# Minibinder design against a Clostridium PBECR2 nuclease fold domain-containing protein

Target sequence: MGKTSEYMKIGTLTKEIATLKNFKYPGKVYAAPGVLKHIQKHKDKFSKTISNNLLSTMENILNDPDYVGCAPDKEGTSLELIKRIGDNMLLAIQFDTIDNYIYVASLYPITEAKLDNRLNSKRIVKV

Starting binder, 79 residues: MDYEEVLEDLLEVFNAWYNGDEERFEKLAREFYEKYAEDLDPKELREAAEELAKKEGGSFATGIMLMPEDVVEIWEELQ

Modelled complex:
Amino acid sequence: MGKTSEYMKIGTLTKEIATLKNFKYPGKVYAAPGVLKHIQKHKDKFSKTISNNLLSTMENILNDPDYVGCAPDKEGTSLELIKRIGDNMLLAIQFDTIDNYIYVASLYPITEAKLDNRLNSKRIVKV
Amino acid sequence: MDYEEVLEDLLEVFNAWYNGDEERFEKLAREFYEKYAEDLDPKELREAAEELAKKEGGSFATGIMLMPEDVVEIWEELQ
């Protein structure tokens, strides 16, 4: 019945990971088909392994991130989950306060310099 | 050009895009081009998407802001 019945379930965000950056809504994480297709189409800078295994990559980042962060102006309703899978891959998730579910906003690699800067500024924390 | 009609048509394009209905998305994006391209360039498309995103909110707003890049790619193939 709900809106997420047609979306791809990526996995489940645990309370332990959510609380590292004060995200208030642990639970199931979904991706709309169009968002997945957009990520696949426009993110060809992924390694071939990641591109061929996009859903499992997202699930692995969600379940076992190396770092957790939050966009500066979205504390409580967004997380940035980062895992080294060759590249440092960032999975951005947010809570939809209208329909009450967690959704994938984006997936992209970040450089070592950017990772280090975000650690130094405390935007991200090591898990 | 009726701007409310533009937003209504754009929402239909978005619904096809968001649900992964690629064939319908491409069809509606081409029809949108044929109807509006003389009066609405890619920058104005992005502005229309921003207005629609404000109305929709939530996860739809996020998707609506991603969609124009895919629409413009289809438009570029038509030229």

The site on the target comprised helical residues (K3, P33, G34, V35, K37, H38, K41, H42), strand residues (D96, Y101, Y103, V104, A105) and loop residues (Y7, A32, I98). The binder met it mainly through W17 and Y18 on helix 1, E22 on helix 2, and one face of helix 4 running from S59 to E73.

All structures and binding effects described here were predicted by computer, not measured. Every substitution was made in the binder, and each design was built on the running best and compared with it.

## 1. E56A/E69R/E73K

In helix 3, E56 grazed target I98. In helix 4, E69 lay against target H38 and H42, and both E69 and E73 hydrogen-bonded to H42. The design ranked far worse, and no reliable pose emerged. Placing positive charges near these histidines and target K41 may have been unfavorable, though the substitutions were not tested separately.

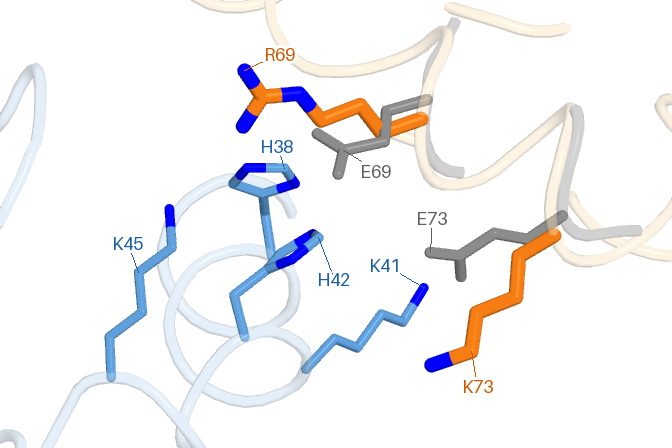
E69R and E73K near target H38, K41, H42 and K45, with old side chains in gray, new ones in orange and target residues in blue. These views use one predicted model apiece and draw its polar contacts as dashes; some don't hold up in repeat predictions, and the text doesn't count them.

## 2. F25Y/A48V

Neither F25 in helix 2 nor A48 in helix 3 made lasting contact with the target. This pair ranked better and became the running best. The new residues also stayed off the target. Elsewhere, binder L66 gained packing against target V35, while hydrogen bonds from Y18 to target Y101 and from E69 to target H42 disappeared. The benefit may have been indirect, through the binder's own packing.

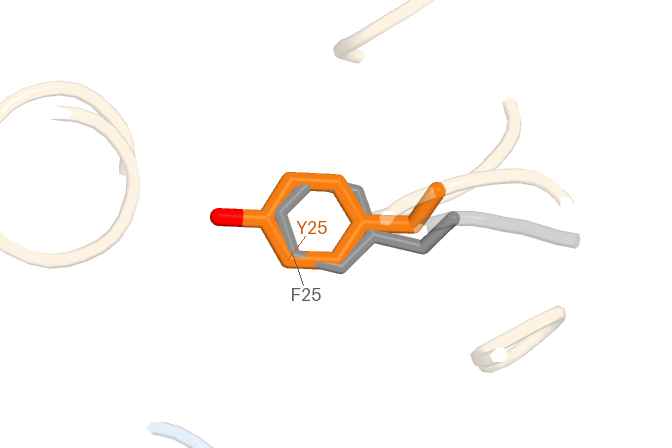
F25Y, with no target residue near enough to be drawn.

## 3. E22H/E69P

E22 formed a salt bridge with target K37, and E69 rested on target H38 and H42. The result ranked far worse, with no dependable placement of the binder. Histidine gave up the negative charge, and proline, which cannot donate a backbone hydrogen bond, may have distorted helix 4.

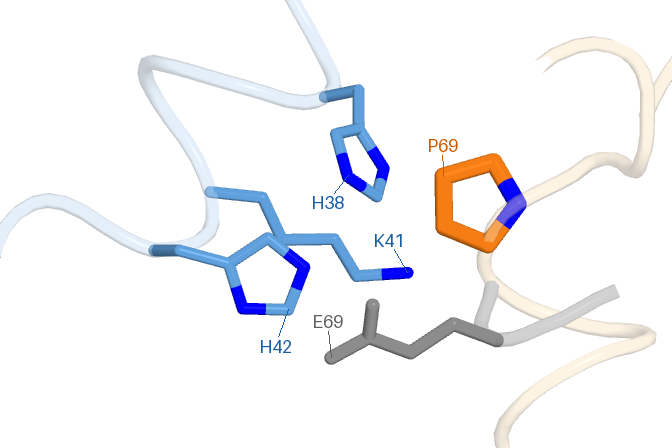
E69P overlaid on the earlier pose, near target H38, K41 and H42.

## 4. E22Y/F60K

E22 was paired with target K37, while F60 in helix 4 had no steady partner in the running best. The design ranked worse. Y22 lay against K37 and hydrogen-bonded to the backbone of target P33, but the salt bridge was gone. K60 sat close to target K3, so repulsion between the lysines plausibly contributed.

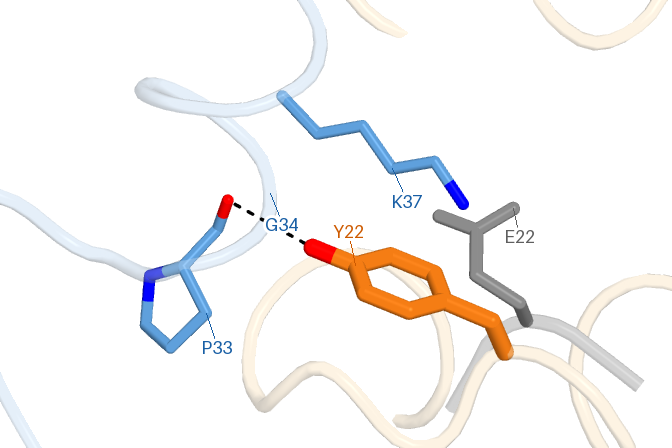
E22Y beside target P33, G34 and K37.

## 5. E38K/F60P

Binder E38 in helix 2 and F60 both lacked consistent target contacts. Substituting them gave a design that ranked far worse and could not be placed with confidence. Lost contacts did not explain this, but proline may have disturbed the backbone beside S59, which bonded to target D96.

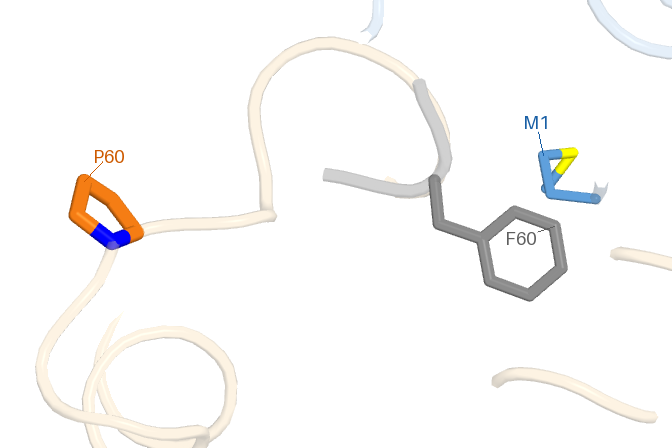
F60P overlaid on the earlier pose, near target M1.

## 6. E69L/D70S

E69 packed against target H38 and H42, and its neighbor D70 touched and hydrogen-bonded to H38. The design ranked far worse, leaving the pose uncertain. Carboxylates are good partners for histidine, and removing both probably left this patch poorly matched.

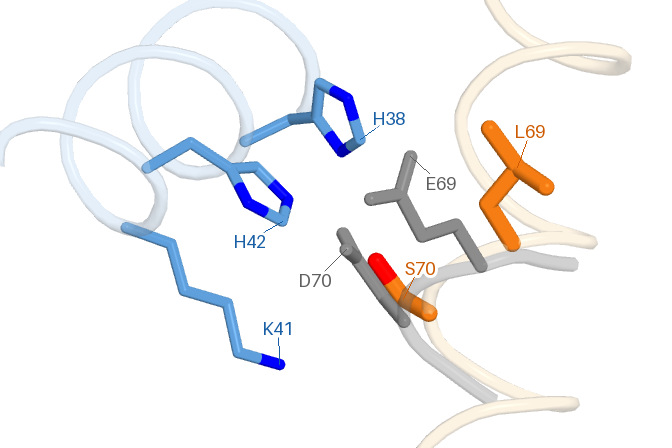
E69L and D70S overlaid on the earlier pose, near target H38, K41 and H42.

## 7. Y18W/S59A

Y18 packed against target Y7, A32 and V35 and made a backbone-to-backbone hydrogen bond with G34. S59 lay on target D96 and Y103, bonding to D96 through its backbone and to D96 and Y101 through its hydroxyl. The combination ranked far better and took over as the running best.

W18 kept the tyrosine's contacts and added a hydrogen bond to Y7. A59 retained the packing and the backbone bond, so the serine hydroxyl was dispensable here. The larger indole may have covered its patch more fully, although credit could not be divided between the substitutions. The gain came despite the loss of L66 packing on target V35 and of salt bridges from E22 to target K37 and from E73 to target K41.

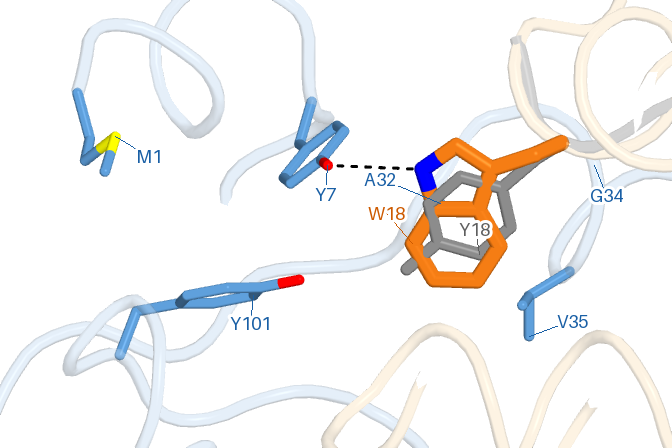
Y18W among target Y7, A32, G34, V35 and Y101.

## 8. A37G/K54R/T62N

Binder A37 in helix 2 and K54 in helix 3 had no stable target contacts. T62 in helix 4 packed on target Y103 and A105 and hydrogen-bonded to Y103. This design ranked far worse and yielded no trustworthy pose. Glycine tends to loosen helices, making A37G one possible cause.

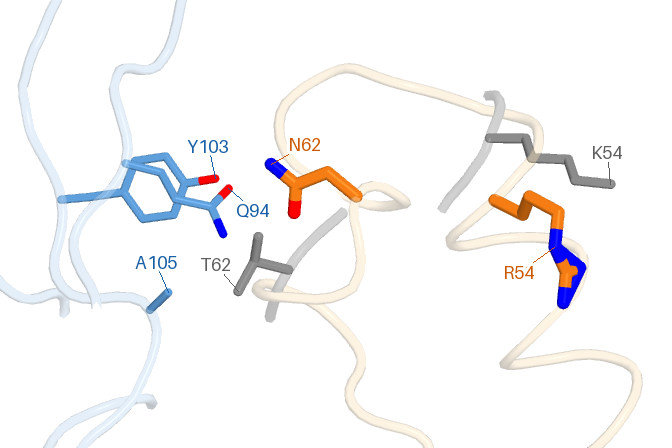
T62N and K54R overlaid on the earlier pose, with target Q94, Y103 and A105.

## 9. E22M/T62N

E22 now only brushed target K37 and K41, while T62 sat on target Y103 and A105. The pair ranked far worse, again without a reliable pose. Giving up the threonine's hydrogen bond to Y103 may have mattered in this background, but there was no dependable structure to check.

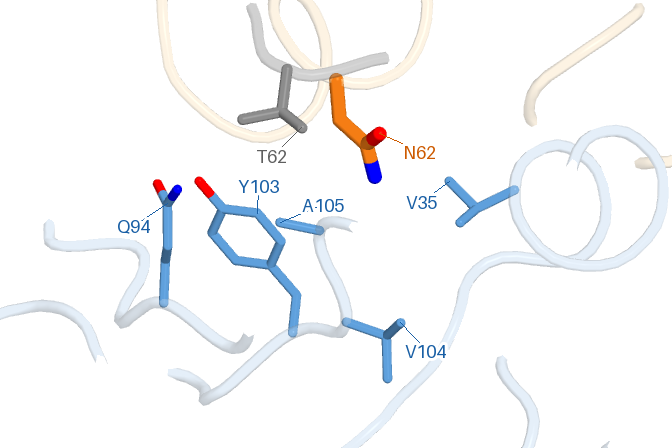
T62N overlaid on the earlier pose, near target V35, Q94, Y103, V104 and A105.

## 10. E22M/Y25F

E22 lightly touched target K37 and K41, and Y25 just reached K41. The ranking was about the same, so the running best stayed. M22 packed against K37, and F25 had no steady contact. Binder E73 regained its salt bridge to K41, while D70 lost packing on target H38. These peripheral exchanges appeared to balance, suggesting that E22M alone did not account for design 9.

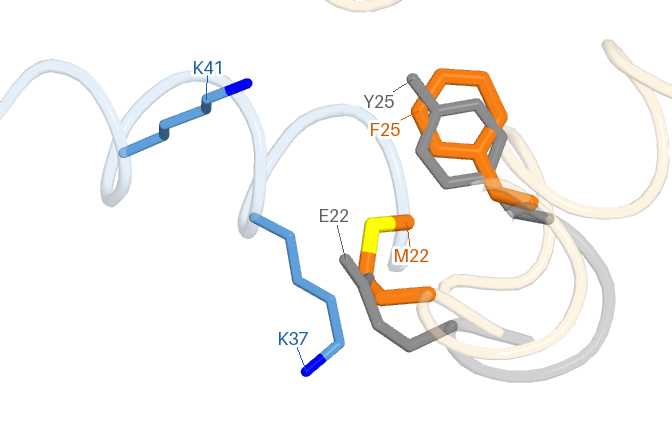
E22M and Y25F near target K37 and K41.

## 11. K54R/T62N/P68A

K54 and helix 4 residue P68 made no lasting target contact, whereas T62 lay on target Y103 and A105 and bonded to Y103. The design ranked better, and all three substitutions were carried forward.

N62 kept the packing but hydrogen-bonded to the backbone of A105 instead. R54 and A68 stayed off the target. Binder L66 regained target V35 and E73 bonded to target H42, while E69 and D70 lost contacts with H42 and W18 lost V35. This design differed from design 8 only in having alanine at both 37 and 68. Since T62N had also fared badly in design 9 with A37 intact, removing the proline may have let helix 4 accommodate the asparagine.

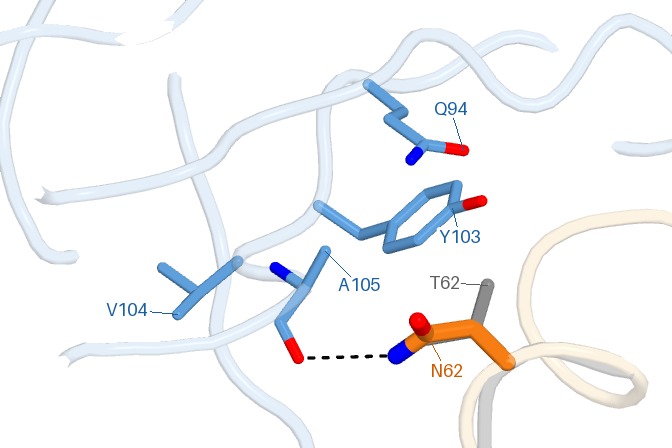
T62N beside target Q94, Y103, V104 and A105.

## 12. L66I/E73R

L66 in helix 4 packed against target V35 and H38, and E73 hydrogen-bonded to target H42. The design ranked far worse. The binder shifted, leaving I66 barely in reach of H38 and R73 without a steady partner. The bonds from E22 to target K41 and from D70 to H38 were also lost. Isoleucine's branching near the backbone may have fitted poorly, and arginine reversed the charge facing a basic patch.

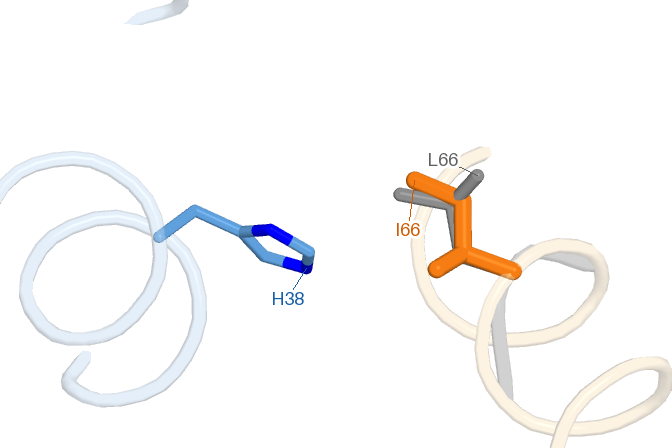
L66I near target H38, with the old binder overlaid on the new pose.

## 13. Y25F/N62S

Y25 grazed target K41, while N62 packed on target Y103 and A105 and bonded to the A105 backbone. The design ranked roughly level with the running best and was not kept. F25 still grazed K41, and S62 touched only Y103. Binder E22 and F60 gained packing on target K37 and M1, respectively. The bond to A105 thus seemed nonessential, or was offset by these gains.

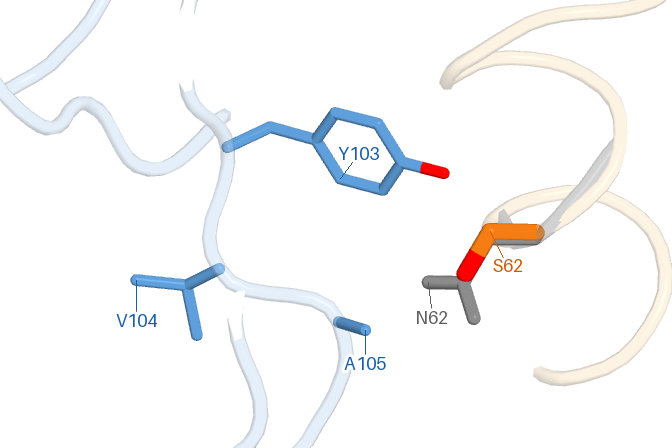
N62S beside target Y103, V104 and A105.

## 14. E22W/N62Y

E22 held a salt bridge to target K41, and N62 sat on target Y103 and A105. With aromatics at both positions, the design ranked far worse. W22 packed on target P33 and K37 in place of the salt bridge, while Y62 kept the asparagine's contacts, including the bond to the A105 backbone. Binder W17 lost target H38 but gained a backbone bond to G34, and E73 paired with K41. The added bulk may have altered how the binder sat, though the contacts did not explain so large a drop.

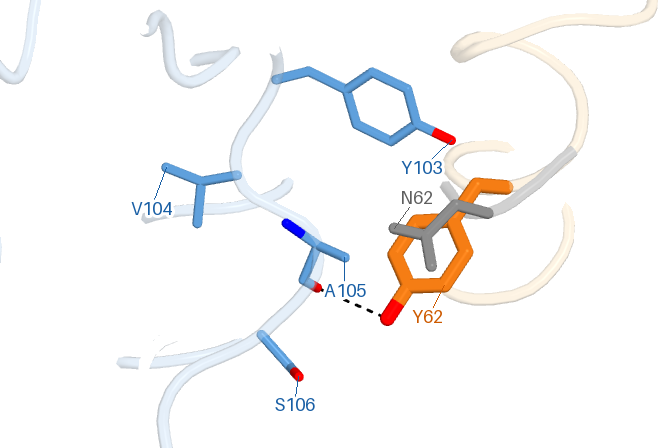
N62Y beside target Y103, V104, A105 and S106.

## 15. A59H/L66S

A59 lay against target D96 and Y103, its backbone bonded to D96, and L66 covered target V35 and H38. This pair ranked far worse, and no confident pose was found. Histidine may have crowded a spot that had held only small residues, while serine removed most of the nonpolar surface at 66.

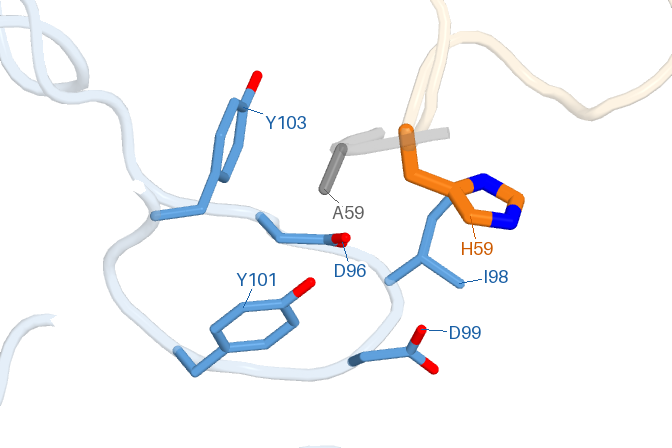
A59H overlaid on the earlier pose, among target D96, I98, D99, Y101 and Y103.

## 16. E56Y/L66Q

E56 just touched target I98, and L66 packed on target V35 and H38. The outcome was a far worse ranking. Y56 lay against target M1. Q66 kept H38 and bonded to the backbone of target A105 but lost V35, and binder E22 lost its salt bridge to target K41. The new polar bond probably did not make up for leucine's hydrophobic packing, although E56Y may have contributed.

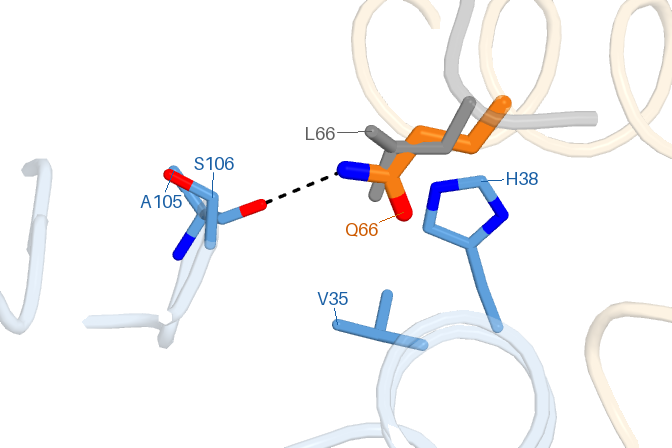
L66Q among target V35, H38, A105 and S106.

## The best design and what the target wants

Design 11 was the best overall. It carried Y18W, F25Y, A48V, K54R, S59A, T62N and P68A, ranked far better than the start and had a confidently predicted interface.

Final sequence: MDYEEVLEDLLEVFNAWWNGDEERYEKLAREFYEKYAEDLDPKELREVAEELARKEGGAFANGIMLMAEDVVEIWEELQ

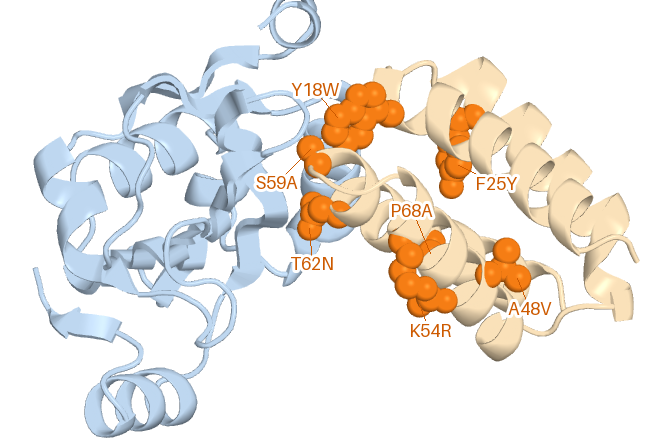
The whole final complex, with the target in pale blue, the binder in pale orange and side chains that differ from the start as orange spheres.

The predictions favored large aromatics on helix 1. W17, which was never varied, covered target G34, V35 and H38, while W18 packed on Y7 and A32 and bonded to Y7 and the G34 backbone.

On helix 4, they favored a small residue at 59 against target D96 and Y103, a compact polar residue at 62 over Y103 and A105, and leucine at 66 against V35 and H38. Asparagine at 62 did well only with alanine at 68. Acidic residues at 69, 70 and 73 suited the target's H38, K41 and H42 patch, and glutamate at 22 could pair with K37 or K41, although methionine was tolerated there in one design.

Designs ranked lower when they put proline in helix 4, positive charge at 60, 69 or 73, aromatic bulk at 22, 59 or 62, or isoleucine, serine or glutamine at 66. Because substitutions always came in groups, these preferences remain inferences from the predictions.